The target is shikimate kinase from Bacteria, an enzyme of the pathway that makes aromatic amino acids. The structures and outcomes below are all computed by a structure prediction model, and no experiment has tested them.

Target sequence: MEQKNLVITGLMGSGKTTLGKLVAKKLNRDFVDTDEYLVTKFGSAADILNQPDGDDLFRLTEEKVALDLSKERNLVISTGGRFMLNQRNIDLMRENGKIYCLQADLSEIVNRLIASSGETYRPRFAKAENKLELMEWLEKQSAPYYSQFKKIDTSGRPTEEISSEIVNLFESQN

The binder is a 79-residue minibinder. Its starting sequence is the first parent sequence, the one each mutant is compared with until a better one replaces it.

Starting binder sequence: MPLSPEQEEFIRLLREAARGAGLPLAYVNISPRGAMLIEFADGSVVTAHVPPERDARAREEPEAMAEVVERIRERLRAR

Predicted starting complex, target first:
Amino acid sequence: MEQKNLVITGLMGSGKTTLGKLVAKKLNRDFVDTDEYLVTKFGSAADILNQPDGDDLFRLTEEKVALDLSKERNLVISTGGRFMLNQRNIDLMRENGKIYCLQADLSEIVNRLIASSGETYRPRFAKAENKLELMEWLEKQSAPYYSQFKKIDTSGRPTEEISSEIVNLFESQN
Amino acid sequence: MPLSPEQEEFIRLLREAARGAGLPLAYVNISPRGAMLIEFADGSVVTAHVPPERDARAREEPEAMAEVVERIRERLRAR
Repeated sequence: MEQKNLVITGLMGSGKTTLGKLVAKKLNRDFVDTDEYLVTKFGSAADILNQPDGDDLFRLTEEKVALDLSKERNLVISTGGRFMLNQRNIDLMRENGKIYCLQADLSEIVNRLIASSGETYRPRFAKAENKLELMEWLEKQSAPYYSQFKKIDTSGRPTEEISSEIVNLFESQN
Repeated sequence: MPLSPEQEEFIRLLREAARGAGLPLAYVNISPRGAMLIEFADGSVVTAHVPPERDARAREEPEAMAEVVERIRERLRAR
């Protein structure tokens, strides 16, 4: 029986949580969203960020989440937006897991975020005058980290097909 | 981010003082600017901030370190 975690990462709007839940269901595994784990253990991101040196503190909480999850087995994990922009967290997730990075055309991601009420939960995205430029900037910031991962193209594909591809890749290497 | 030797010394002394005060720490991490995350054996967590100048005092003066331990205890009680 394979014991490694299956980690799904990528830009916001790439479908990490939706696909993560489908993959977890197909594998009969527990699903963990790193943002939800963080909130449950440490409280809201806003409360953390409002403390002295809140950006530093938030990074420390993300590193603690990565450490906690690196000790677990048989999970499907979806990562928050900045979680994998930290090489320590990548190394921890890779120790006992296989990482897949969702990739899609940025205009498609923008359209998904607009259509899904993503503007309600993502103030920076909601406030951006040029949402495509914001996503291009985020992709550029992510590239040095995301270049390390197996890419899964999601553009124009139904989620059932993509989740089956991820499961097949994961199982063929285990 | 690797800890400086001063931060490693601070954490070592903090663990000793906290143990002596009946408050053993399971996990401690600190940022370069003094943001601190602490977990206890029961899984509870607290956050604190120890600016570098207070860090320096606490490494040299037992009473200053005791103040840091008490601040952590107060944060734990407030949860």

The target site combines helical residues (Lys41, Phe42, Asp56, Leu57, Leu60, Thr61, Glu63, Lys64, Leu67 and Asp68) with a loop at Gln51, Pro52 and Asp53. It therefore offers a greasy strip flanked by lysines on one side and aspartates on the other. The binder covers it with three strands. In the starting model, binder Tyr27 lies against Lys64 and Leu67, Leu37 sits among Phe42, Leu60, Thr61 and Lys64, and Glu39 forms salt bridges with Lys41 and Lys64. At the other end, binder Arg33 pairs with Asp53 and Asp56, Ser31 hydrogen-bonds to Asp56, and His49 hydrogen-bonds to Asp53.

The first mutation is R33L, in a binder loop facing the target's aspartates. Following R33L, the binder–target complex shows impaired predicted binding, and the parent sequence stays. Arg33 forms salt bridges with Asp53 and Asp56, whereas Leu33 only rests against Asp53. The Ser31 hydrogen bond to Asp56 and the His49 packing on Asp53 also disappear. The likely reason is charge: leucine cannot pair with the two acids.

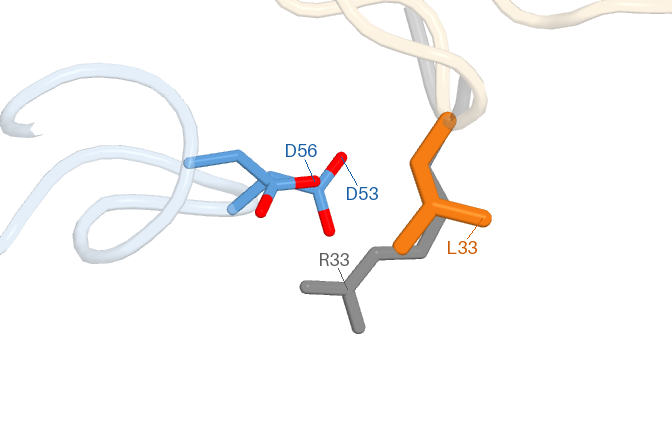
Close-up of R33L, with the old side chain in gray, the new one in orange, and target residues Asp53 and Asp56 in blue. The close-ups each come from a single predicted structure, whose polar contacts are dashed; a bond that most other predictions lack is treated as absent in the text.

The next mutant carries Y27F on the first binder strand. Per the model, Y27F probably impairs recognition of the target, so the parent sequence is kept. Phe27 still packs against Lys64 and Leu67, just as Tyr27 does. The only recorded loss is the closeness of binder Glu39 to the like-charged Asp68, which should not hurt. The contacts thus leave the result unexplained, although the missing hydroxyl is the only chemical difference.

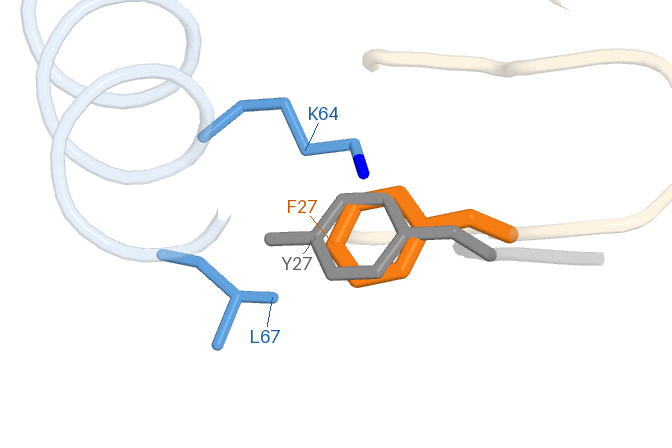
Close-up of Y27F beside target residues Lys64 and Leu67.

Y27E places an acid at the same position. Binding of this binder to the target, given Y27E, is predicted to drop sharply, and the mutation is not carried forward. The model no longer settles on a reliable placement, so there are no new contacts to interpret. Glutamate could in principle attract Lys64, but it lacks the aromatic surface that tyrosine lays on Leu67, which may be the larger loss.

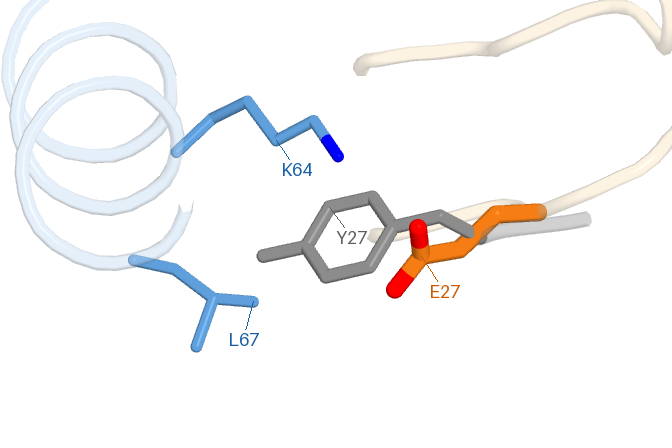
Close-up of Y27E beside target residues Lys64 and Leu67.

R71E lies on the third binder helix, away from the interface. Following R71E, the complex shows improved predicted binding, and the mutant becomes the new parent sequence. Neither Arg71 nor Glu71 holds a steady contact with the target. The mutation reverses a charge, but nothing in the interface shows how that helps.

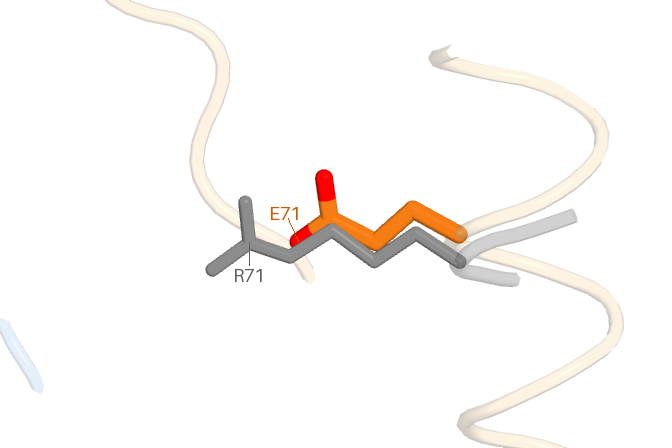
Close-up of R71E, with no target residue near enough to be drawn.

Y27E/V45A joins the acid at position 27 to a trimmed side chain on the third strand, where Val45 packs on Lys41 and Phe42. Per the model, Y27E/V45A probably impairs recognition of the target severely, and the parent sequence stays. Again no dependable placement emerges. Y27E alone gave a similarly large loss in the earlier background, so it may account for this one; the effect of V45A cannot be read from this pair.

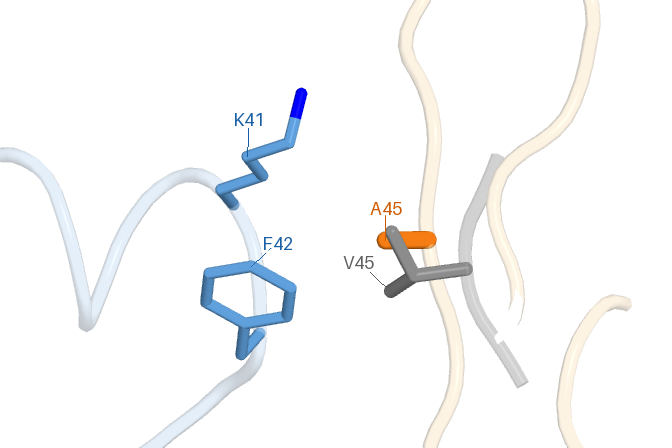
Close-up of V45A beside target residues Lys41 and Phe42.

A41E introduces a negative charge in a binder loop. Binding of this binder to the target, given A41E, is predicted to stay about level, and the parent sequence is retained. Neither alanine nor glutamate touches the target steadily here, which fits the absence of a clear effect.

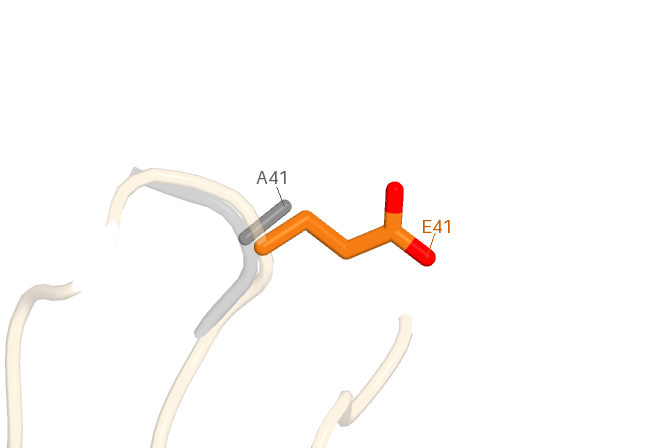
Close-up of A41E, with no target residue near enough to be drawn.

V45W/T47S changes two neighbors on the third strand. Following V45W/T47S, the complex shows improved predicted binding, and both mutations enter the parent sequence alongside R71E. Val45 packs on Lys41 and Phe42; Trp45 keeps Phe42 and hydrogen-bonds to the backbone of Lys41. Thr47 hydrogen-bonds to Gln51 and packs on Leu57, while Ser47 keeps only the packing. Leu37 gains Leu57 but leaves Lys64, and Glu39 no longer packs on Lys64. With gains and losses mixed, the credit cannot be divided between the two mutations.

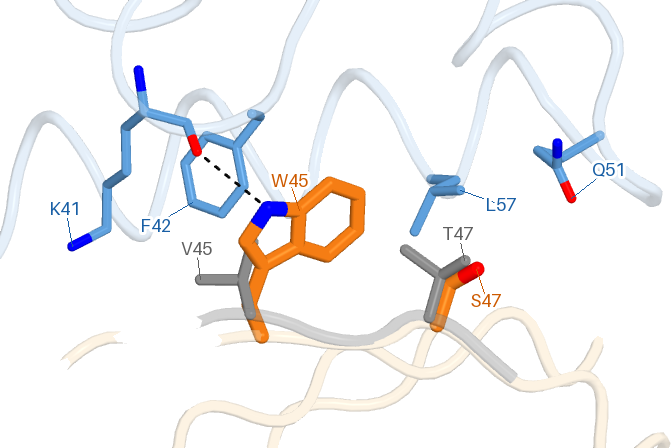
Close-up of V45W/T47S beside target residues Lys41, Phe42, Gln51 and Leu57.

E16R/W45T pairs a charge reversal on the first helix with a smaller side chain at position 45. Per the model, E16R/W45T probably leaves recognition of the target about as it was, and the parent sequence stays. Residue 16 has no steady contact in either form. Thr45 still packs on Phe42 but gives up the hydrogen bond to the Lys41 backbone, and Asn29 loses its hydrogen bond to Glu63. Leu37 and Glu39 regain packing on Lys64, and Ser31 gains Leu60, which may offset those losses.

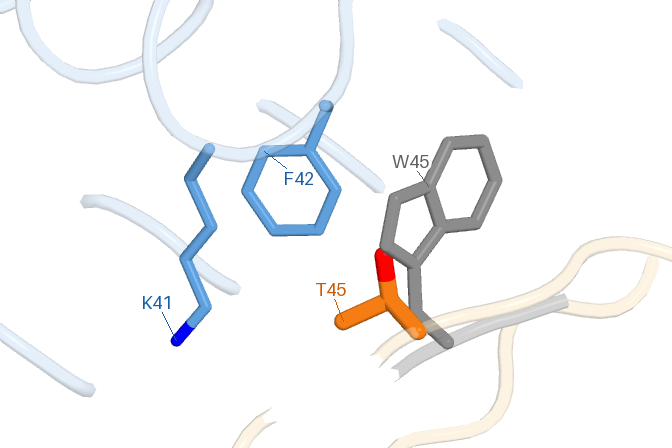
Close-up of W45T beside target residues Lys41 and Phe42.

M36L is a swap between hydrophobic residues on the second strand. Binding of this binder to the target, given M36L, is predicted to remain nearly level, and the mutation is not adopted. Both side chains only graze Leu57 and Leu60, so a change of shape has little to act on.

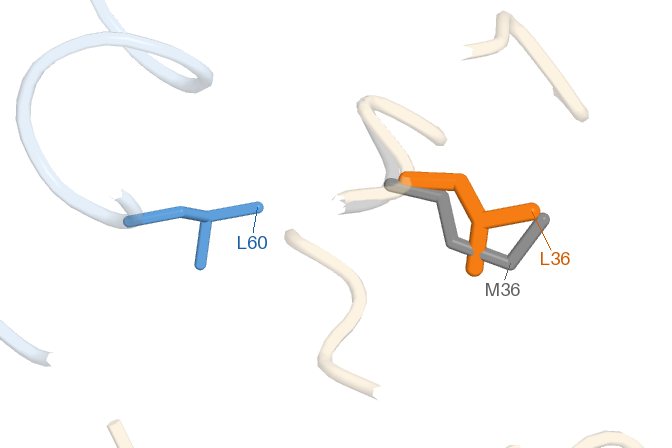
Close-up of M36L beside target residue Leu60.

I30L is a similar exchange on the first strand. Following I30L, the complex shows essentially unchanged predicted binding, and the parent sequence stays. Isoleucine and leucine alike make only marginal contact with Leu60. Ser47 gains a hydrogen bond to Gln51, with no clear benefit overall.

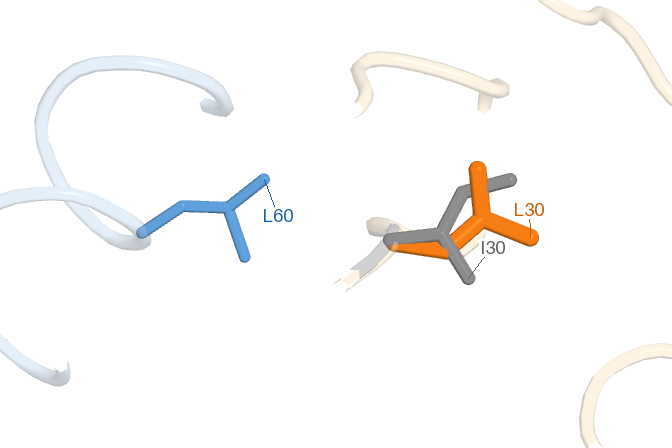
Close-up of I30L beside target residue Leu60.

W45T/D55M returns threonine to position 45 and replaces an acid on the second helix with methionine. Per the model, W45T/D55M probably leaves recognition of the target much the same, and neither mutation is kept. Thr45 holds Phe42 without the hydrogen bond to the Lys41 backbone, while Leu37 and Glu39 pack on Lys64 again. Residue 55 has no steady contact before or after. As in E16R/W45T, the regained packing may compensate.

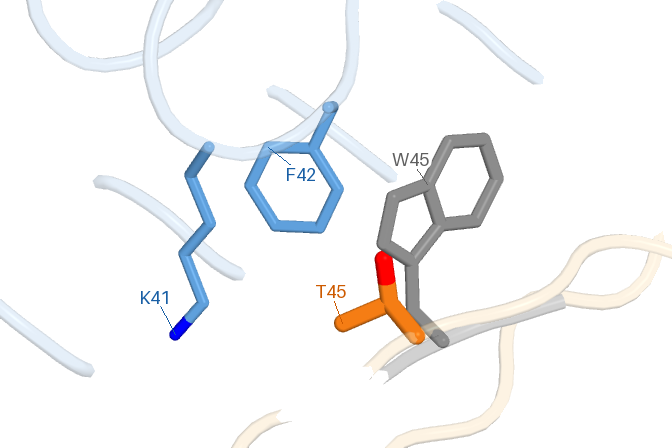
Close-up of W45T, from the W45T/D55M mutant, beside target residues Lys41 and Phe42.

I11L/F40L alters one hydrophobic residue on the first helix and another on the second strand. Binding of this binder to the target, given I11L/F40L, is predicted to hold about steady, and the parent sequence is unchanged. None of the four side chains involved contacts the target steadily, and both positions stay hydrophobic.

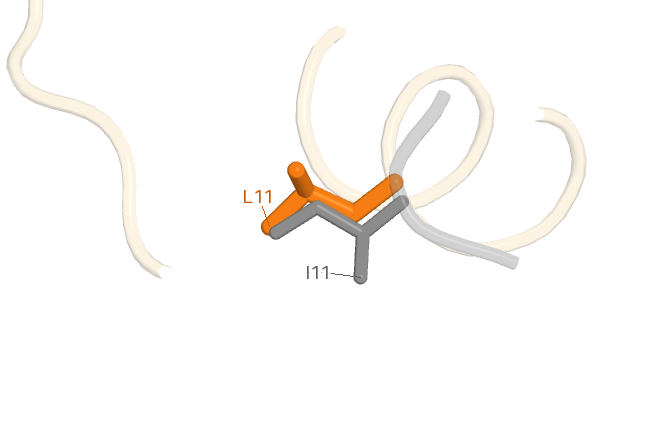
Close-up of I11L, with no target residue near enough to be drawn.

M1Y/L37N changes the binder's first residue and the center of its second strand. Following M1Y/L37N, the complex shows impaired predicted binding, and the parent sequence stays. Tyr1 gains packing on Arg59 and Leu60 and a hydrogen bond from its own backbone to Glu63, where Met1 makes only slight contact. Leu37 packs on Phe42, Leu57, Leu60 and Thr61; Asn37 keeps only a hydrogen bond to Thr61. Asn29 also trades its hydrogen bond to Glu63 for one to the Leu60 backbone. A polar side chain in a greasy pocket is the likelier cause, though the pair does not prove it.

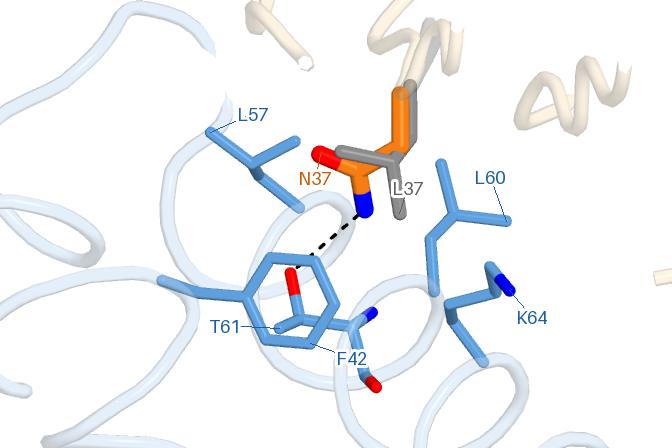
Close-up of L37N beside target residues Phe42, Leu57, Leu60, Thr61 and Lys64.

M1E/E39W puts an acid at the first residue and removes one from the second strand. Per the model, M1E/E39W probably impairs recognition of the target, and the parent sequence is kept. Glu1 makes only faint contact with Arg59 and Glu63. Glu39 forms salt bridges with Lys41 and Lys64, whereas Trp39 packs on both lysines and on Phe42. Ser47 gains a hydrogen bond to Gln51, and His49 loses Pro52. Losing the negative charge between two lysines may outweigh the added packing, but the mutations were not separated.

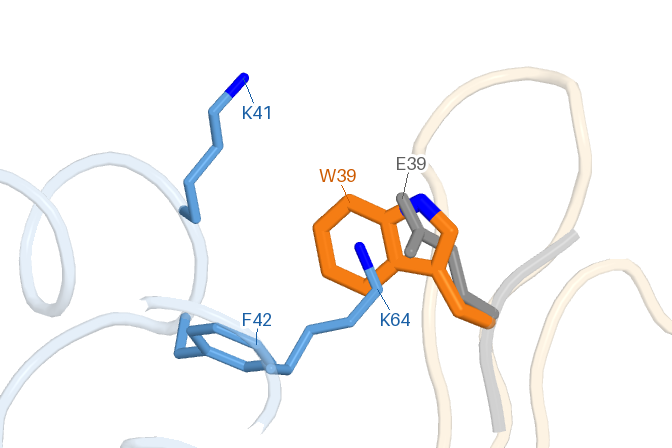
Close-up of E39W beside target residues Lys41, Phe42 and Lys64.

Y27D/S31H alters two positions on the first strand. Binding of this binder to the target, given Y27D/S31H, is predicted to fall steeply, and the parent sequence stays. Asp27 does form a salt bridge with Lys64, but the packing on Leu67 is gone. His31 packs on Asp56 and Leu60 without the hydrogen bond that Ser31 makes to Asp56. Hydrogen bonds from Asn29 to Glu63 and from Trp45 to the Lys41 backbone vanish too, as does the packing of Ala35 on Leu57. The new ion pair apparently does not repay the lost tyrosine surface, though S31H may share the blame.

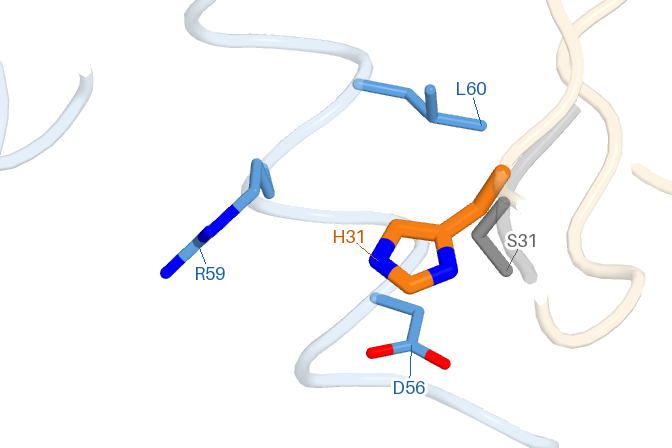
Close-up of S31H beside target residues Asp56, Arg59 and Leu60.

Y27L/L37E removes the aromatic ring at position 27 and places an acid at position 37. Following Y27L/L37E, the complex shows severely impaired predicted binding, and neither mutation is carried forward. The binder is modelled in a different pose: Leu27 packs on Leu49, Phe58 and Arg82, while Glu37 pairs with Lys131 and packs on Leu134. The original contacts of both residues are lost. A charge is poorly suited to the greasy pocket that Leu37 fills, which may contribute to the shift, but the share of each mutation is unknown.

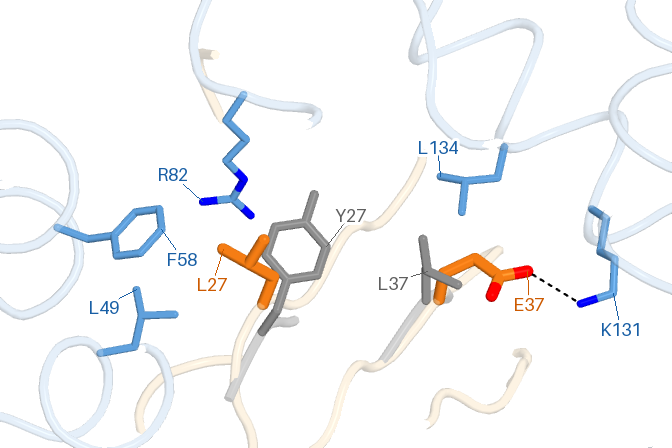
Close-up of Y27L/L37E, with the old binder laid onto the new pose, beside target residues Leu49, Phe58, Arg82, Lys131 and Leu134.

The best design overall is therefore the parent sequence carrying R71E/V45W/T47S, which is predicted to bind better than the starting binder, through an interface modelled with confidence.

Best binder sequence: MPLSPEQEEFIRLLREAARGAGLPLAYVNISPRGAMLIEFADGSWVSAHVPPERDARAREEPEAMAEVVEEIRERLRAR

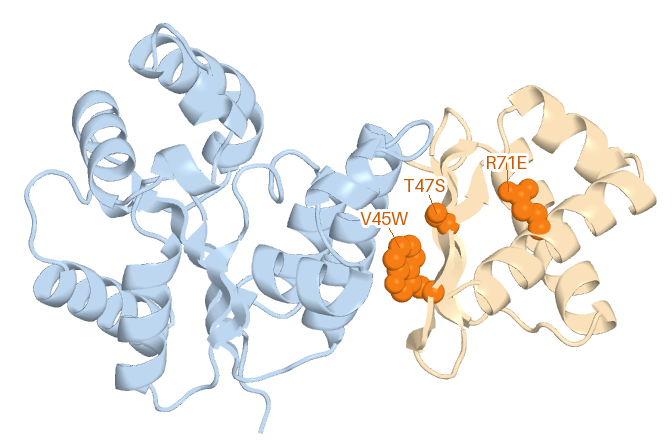
The whole complex, with the target in pale blue, the binder in pale orange, and the side chains that differ from the starting binder as orange spheres.

Taken together, the predictions favor a binder that matches the site's greasy center and its charged edges. Position 27 appears the most demanding: tyrosine is preferred against Lys64 and Leu67, phenylalanine is worse, and every mutant with an acid there fares far worse, even when a salt bridge to Lys64 forms. Leucine at 27 also fares badly, but only alongside L37E. Position 33 favors arginine, whose positive charge answers Asp53 and Asp56. Position 37 seems to need a hydrophobic side chain among Phe42, Leu57 and Leu60, and position 39 an acid between Lys41 and Lys64, although the evidence at both comes from paired mutations. Serine at 31 suits Asp56, with the same reservation about histidine. Position 45 is more forgiving, since tryptophan and threonine perform about equally against Phe42 in the later background. Like-for-like hydrophobic swaps at 30 and 36 change little. The gain from R71E is a reminder that a residue outside the interface can matter for reasons the contacts do not show. What the predictions advise against is an acid at 27, a polar or charged residue at 37, and the loss of the charges at 33 and, more tentatively, 39.